Designing a small binder for a Vibrio DUF2218 domain

The site we are looking at poses a familiar chemical problem. Hydrophobic side chains from helices, a strand and loops lie among lysines, a glutamate and small hydroxyl groups, so a binder has to cover greasy surface without stranding the polar groups beside it. The target is a DUF2218 domain-containing protein from Vibrio, possibly just one domain of it. Every structure here is a prediction, and every verdict on binding comes from scoring that prediction rather than from an experiment.

Here is the target: MIKLWANVETAKAEKYQTVMTRHFQRKVEVIWNENEACVYFPTGIGYLTVTDNLLQIRCESETEEKLKIVQSVLESHFHQFTHRENLALEWHTLK

And here is the starting design, a helical minibinder of 73 residues: SEERREAAVEEFIELVLEAREKGYSDEEIERRHREWAERNGLEHFFPLGFYAAKNPDVPLEEIAKLARYFQDL

Predicted starting complex, target first:
Amino acid sequence: MIKLWANVETAKAEKYQTVMTRHFQRKVEVIWNENEACVYFPTGIGYLTVTDNLLQIRCESETEEKLKIVQSVLESHFHQFTHRENLALEWHTLK
Amino acid sequence: SEERREAAVEEFIELVLEAREKGYSDEEIERRHREWAERNGLEHFFPLGFYAAKNPDVPLEEIAKLARYFQDL
Repeated sequence: MIKLWANVETAKAEKYQTVMTRHFQRKVEVIWNENEACVYFPTGIGYLTVTDNLLQIRCESETEEKLKIVQSVLESHFHQFTHRENLALEWHTLK
Repeated sequence: SEERREAAVEEFIELVLEAREKGYSDEEIERRHREWAERNGLEHFFPLGFYAAKNPDVPLEEIAKLARYFQDL
């Protein structure tokens, strides 16, 4: 599995996790584990984790090509739901 | 509308097929699919289009199923 992560500090971290997760679960299997939502896309897995004012977005897949699809879906929806705050995602590879 | 949604998937598949058949460079694939995705308000489709164009072993039927799946997100 190839993995990416991005962290965002915001007072609305829990709100953004909730709205993104509820949106995805209309079409995608979502499993909650405490403070983490696991989102099962056809091309890989997304994770939305909230601790205090920190939202961590992670994704993983078997290939870079499939990983980029999951990353793009997560990022586009993140920006859609957070546009009023003008937040940016910086993605890092998890070794 | 359902007709417009299906037309978009058909256009997307045609774009993928063209890239596979003509052997476009990575840059040309990226340009064509990004422009199409932006024109249709489906910006997250760009990576799917690139994946589909670069992987001719993946049946177009499977690509169409993925396209319909992500169109609804």

Each trial alters the binder and is compared with the parent, meaning the best design up to that point.

We begin with D72S. The binder's Asp72, on helix 4, rests against target Lys27. The predicted effect is neutral. Serine touches the same lysine, so the contact apparently does not require a negative charge.

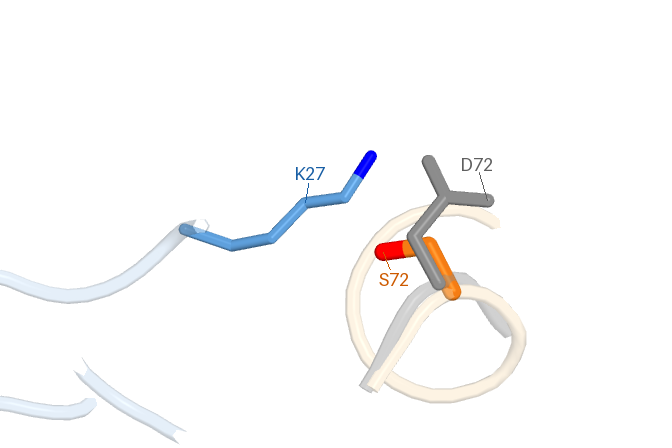
D72S beside target Lys27, with the old side chain gray, the new one orange and target residues blue, as in all the close-ups. Each close-up shows one of several predicted models, with close polar atoms joined by dashes; the discussion ignores those that don't recur across predictions.

Trial 2 is K54D, on helix 3, where the binder's Lys54 only grazes target Glu65. The modelled interface deteriorates sharply, and the binder can no longer be placed reliably. A plausible reason is that a negative charge now faces the glutamate where a positive one did.

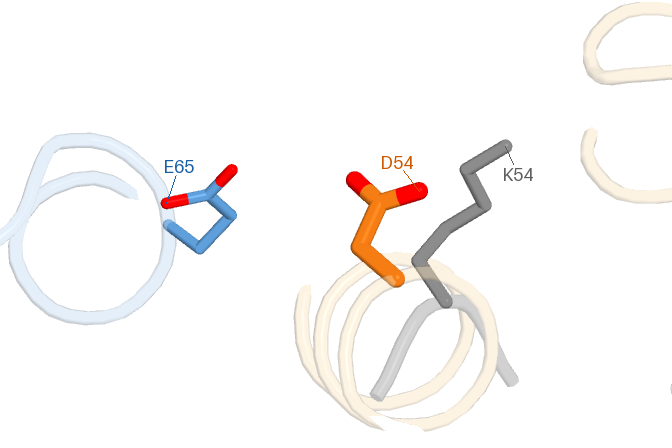
K54D near target Glu65.

Next comes F70S. The binder's Phe70, on helix 4, lies against target Pro42, Ile69 and Val73. This substitution is expected to reduce affinity greatly. No convincing complex emerges, probably because serine is too small and polar to cover that hydrophobic patch.

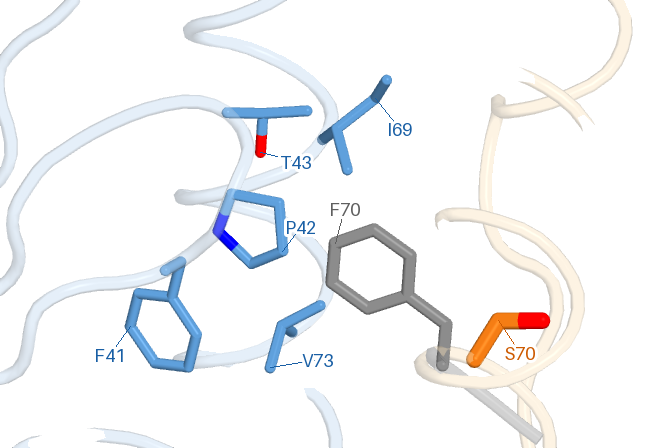
F70S with target Phe41, Pro42, Thr43, Ile69 and Val73.

Trial 4, F70Y, replaces the same ring between those three target residues. The variant is superior by the score and becomes the parent. Tyrosine keeps the old contacts, adds target Phe41 and Thr43, and hydrogen-bonds to that threonine's side chain and backbone. The binder's Leu66 now reaches the threonine too. The hydroxyl seems to find a polar partner without costing the ring its packing.

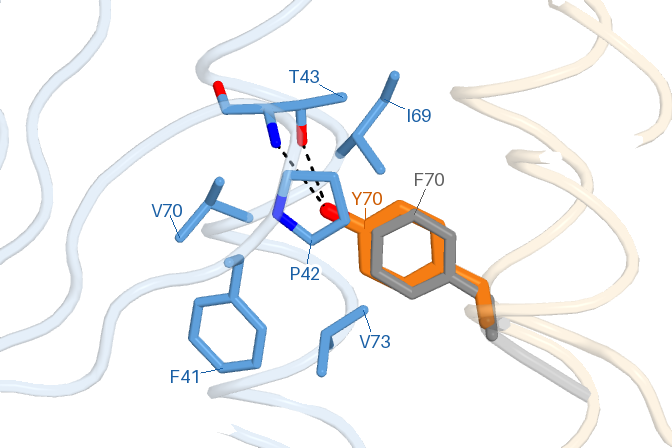
F70Y with target Phe41, Pro42, Thr43, Ile69, Val70 and Val73.

Back on helix 3, we try Y51R. The binder's Tyr51 lies across target Glu65, Lys66 and Ile69. The predicted effect is strongly negative, with no trustworthy binding arrangement. Arginine might pair with the glutamate, but it likely covers the isoleucine poorly and brings positive charge near the lysine.

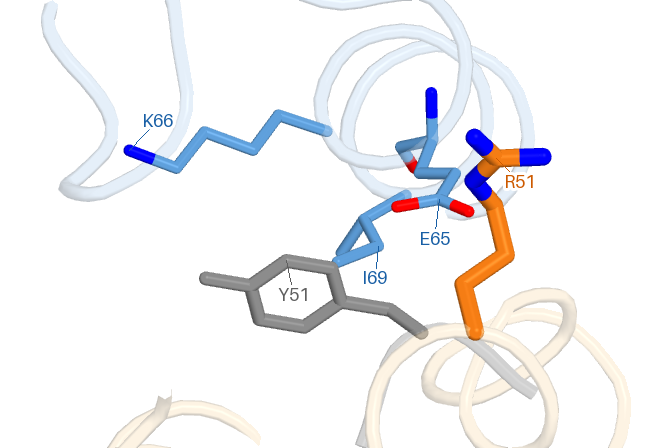
Y51R, laid onto the earlier design's pose, with target Glu65, Lys66 and Ile69.

Trial 6 repeats D72S in the current parent, where the binder's Asp72 both touches target Lys27 and forms a salt bridge with it. The score is essentially unchanged, and the parent stays. Serine keeps the contact and hydrogen-bonds to the lysine through its backbone. Either that compensates, or the salt bridge is worth little.

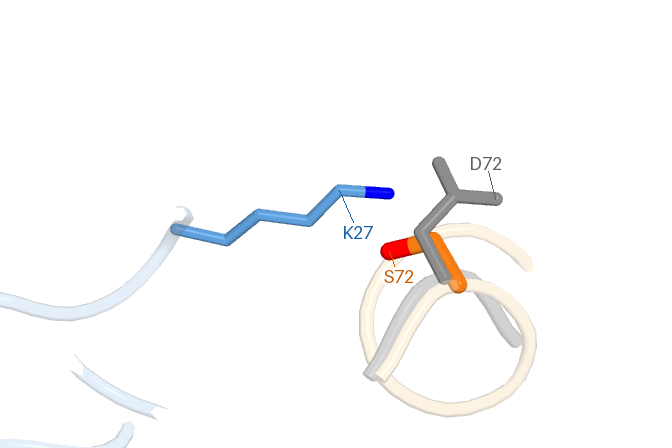
D72S with target Lys27.

Now consider L66F, on helix 4, where the binder's Leu66 meets target Pro42 and Thr43. This is predicted to destabilize the complex severely. Phenylalanine touches the same residues, so the contacts do not explain the loss. Perhaps the larger, flatter side chain fits this loop badly.

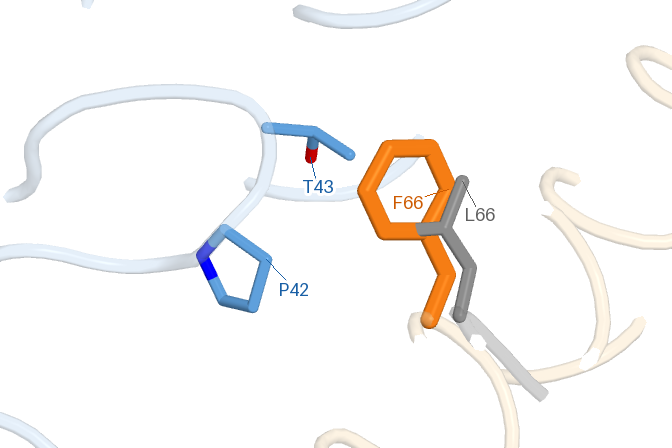
L66F against target Pro42 and Thr43.

Trial 8 combines E10A and Y69V. The binder's Glu10, on helix 1, has no lasting contact with the target, while its Tyr69, on helix 4, touches target Val28 and Pro42. The modelled interface improves, and both substitutions are carried forward. Ala10 stays out of contact, Val69 retains only the proline, and the binder's Leu73 gains target Phe24 and Val73. A smaller side chain may let the binder's tail settle closer, but neither substitution is tested alone, so we cannot assign the credit.

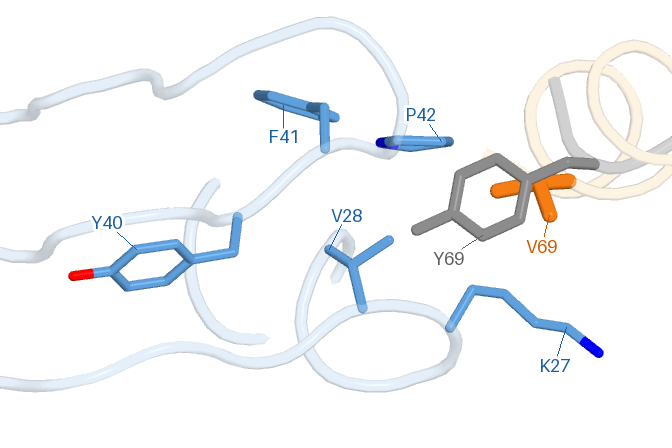
Y69V with target Lys27, Val28, Tyr40, Phe41 and Pro42.

We turn to E43P, at the start of helix 3, where the binder's Glu43 just brushes target Ser72. It is expected to enhance affinity, and this variant takes over as parent. Proline makes only light contact with target Ser72 and Ser76, which explains little. Since proline often suits the first turn of a helix, it may steady the local backbone.

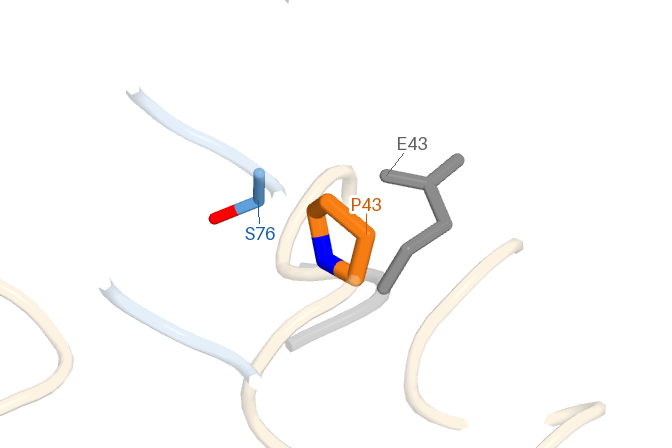
E43P near target Ser76.

Trial 10 is L73E. The binder's terminal Leu73 nestles among target Phe24, Lys27, Phe41 and Val73. The result is far inferior by the score. Glutamate loses all those contacts and makes just a backbone hydrogen bond to target His23. Elsewhere, the binder's His44 and Leu48 lose their partners, its Phe45 moves onto target Ser72 and Val73, and its Arg5 approaches the like charge of target Lys27. Removing a hydrophobic anchor appears to shift the whole interface.

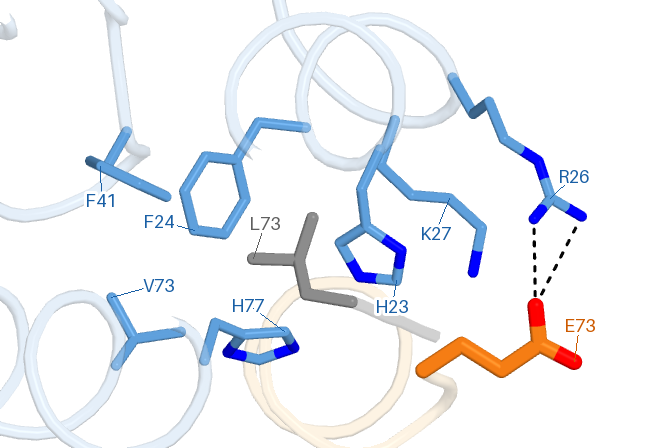
L73E with target His23, Phe24, Arg26, Lys27, Phe41, Val73 and His77.

With Y70F we revisit the binder's Tyr70, which contacts target Phe41, Pro42, Ile69 and Val73 and hydrogen-bonds to Thr43. The predicted effect is negative. Phenylalanine keeps most of the packing but cannot make the hydrogen bond, and the binder's Leu73 slips off target Val73. This supports a role for the hydroxyl.

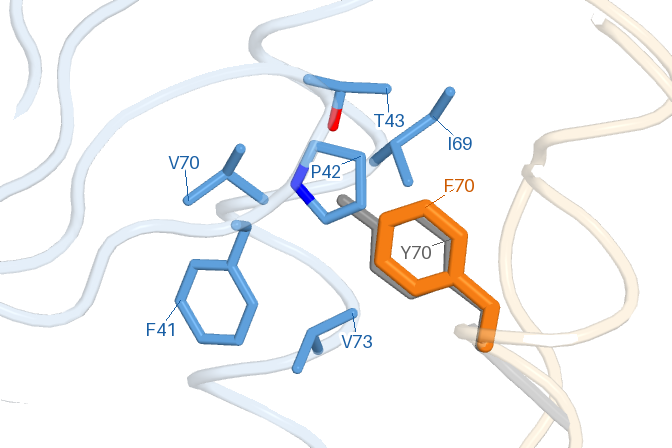
Y70F with target Phe41, Pro42, Thr43, Ile69, Val70 and Val73.

Trial 12, Y70L, puts a branched aliphatic side chain in place of that tyrosine, with its hydrophobic contacts and its bond to target Thr43. Predicted affinity falls steeply. Leucine reaches only target Ile69, and the salt bridge from binder Asp72 to target Lys27 disappears. Hydrophobicity alone seems insufficient without the ring's reach.

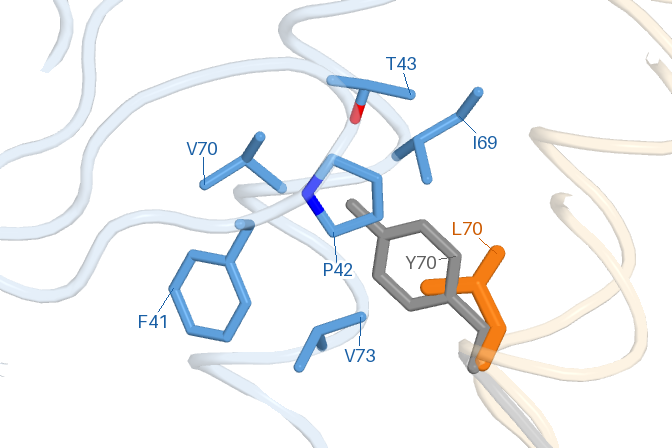
Y70L with target Phe41, Pro42, Thr43, Ile69, Val70 and Val73.

Then Y70R replaces the same tyrosine, between the target's loop and helix, with arginine. It is predicted to destabilize the complex badly, leaving no dependable placement. Arginine has length and can donate hydrogen bonds, but its charge is probably costly on this largely nonpolar patch.

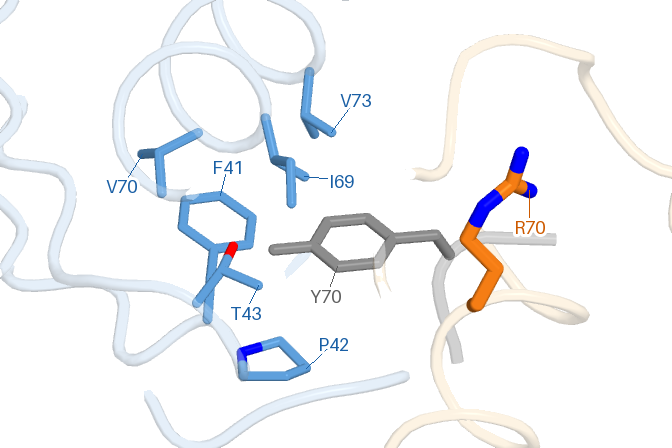
Y70R with target Phe41, Pro42, Thr43, Ile69, Val70 and Val73.

Trial 14 is H44Q, on helix 3, where the binder's His44 leans on target Ser72 and Val73. The predicted effect is positive, giving us a new parent. Gln44 retains the valine contact, the backbones of binder Pro43 and Gln44 both hydrogen-bond to target Ser72, and binder Leu73 gains target Val28. Because the new bonds involve the main chain, the flexible glutamine may help by letting the helix seat better.

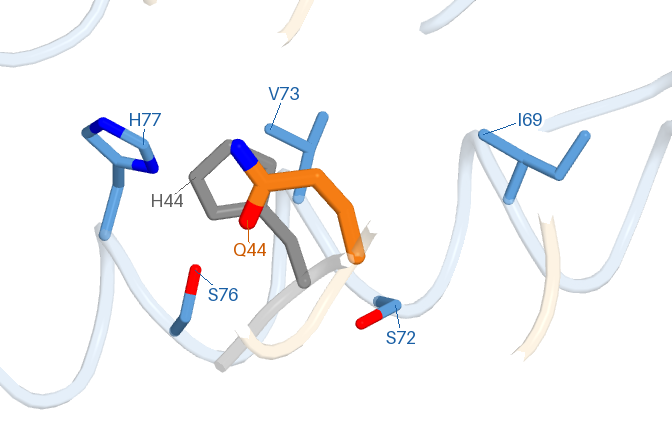
H44Q with target Ile69, Ser72, Val73, Ser76 and His77.

Just before that helix we try L42Y. The binder's Leu42 sits in a loop and makes no consistent target contact. The modelled interface deteriorates. Tyrosine does not engage the target either, yet both backbone bonds to target Ser72 vanish, along with the contact between binder Leu73 and target Val73. The effect is presumably indirect, through the shape of the loop.

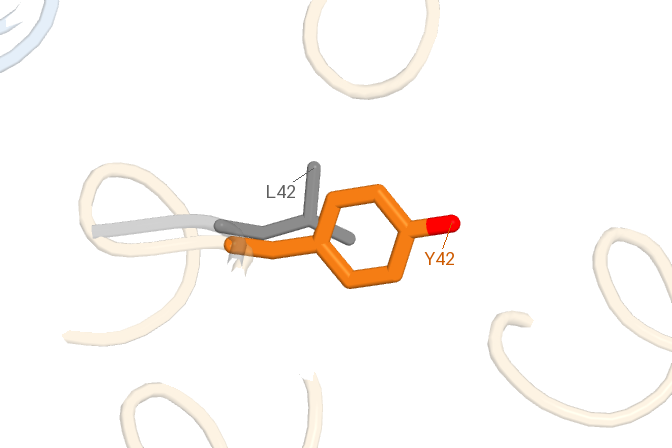
L42Y, with no target residue close enough to draw.

Trial 16 pairs Y70F with D72R. The binder's Tyr70 covers its hydrophobic patch and bonds to target Thr43, while its Asp72 has a salt bridge to target Lys27 and a backbone hydrogen bond to target Arg26. The pair is inferior by the score. Both new side chains still touch the target, but those polar links are gone, and binder Leu73 loses target Phe24 and Val28. Y70F alone is unfavorable in an earlier parent, so we cannot say whether arginine adds to the damage.

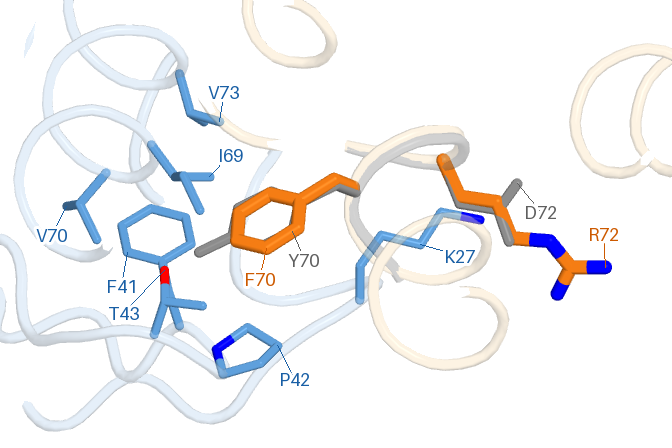
Y70F and D72R with target Lys27, Phe41, Pro42, Thr43, Ile69, Val70 and Val73.

Trial 17 is E14A, on helix 1, where the binder's Glu14 has no steady partner on the target. Expected affinity stays about level, and we keep the parent. Alanine also remains out of contact. The backbone bond from binder Asp72 to target Arg26 drops out, apparently at little cost.

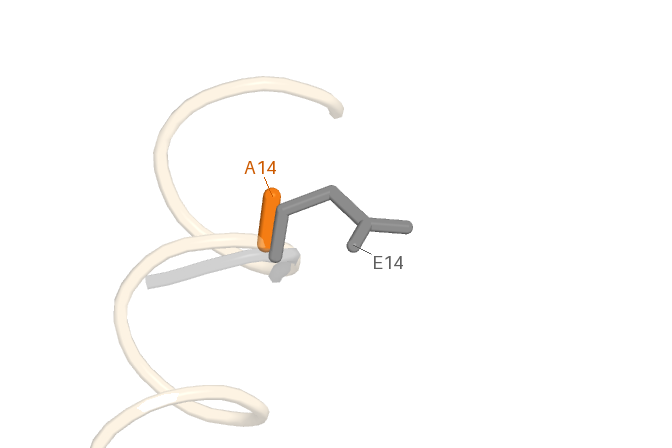
E14A, with no target residue near enough to show.

The best design overall is therefore the one from trial 14, carrying E10A, E43P, H44Q, Y69V and F70Y. It is far superior to the start by the score, and its interface is predicted with confidence.

Its sequence is: SEERREAAVAEFIELVLEAREKGYSDEEIERRHREWAERNGLPQFFPLGFYAAKNPDVPLEEIAKLARVYQDL

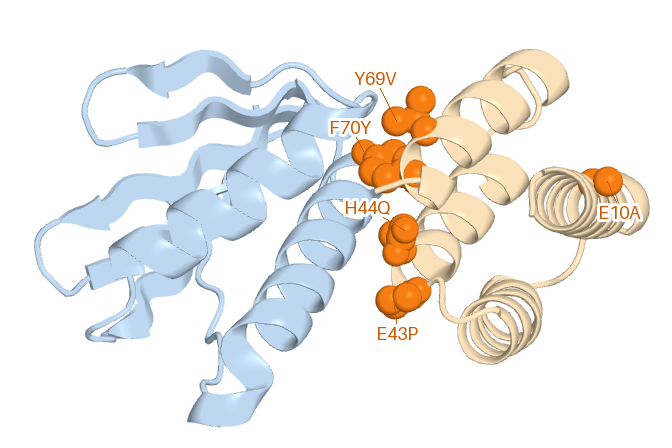
The final complex, target pale blue and binder pale orange, with side chains that differ from the start as orange spheres.

So what does this target want? The predictions favor tyrosine at binder position 70, with its ring on the patch formed by target Phe41, Pro42, Ile69 and Val73 and its hydroxyl at Thr43. Phenylalanine is second best, and serine, leucine and arginine fare much worse. They favor leucine over glutamate at position 73, in the cluster around target Phe24, and leucine over phenylalanine at 66. Valine at 69 is supported only together with alanine at 10.

Along binder helix 3, the models prefer Pro43 and Gln44 beside target Ser72, and Tyr51 across target Ile69. The binder's Pro47 and Leu48 also touch that isoleucine, and its Asn55 bonds to target Glu65, though these positions are untested. Position 72 accepts aspartate or serine, and position 14 glutamate or alanine. The predictions argue against charges in place of the hydrophobic anchors, an acid at binder position 54 facing target Glu65, and tyrosine at binder position 42, in the loop leading into helix 3.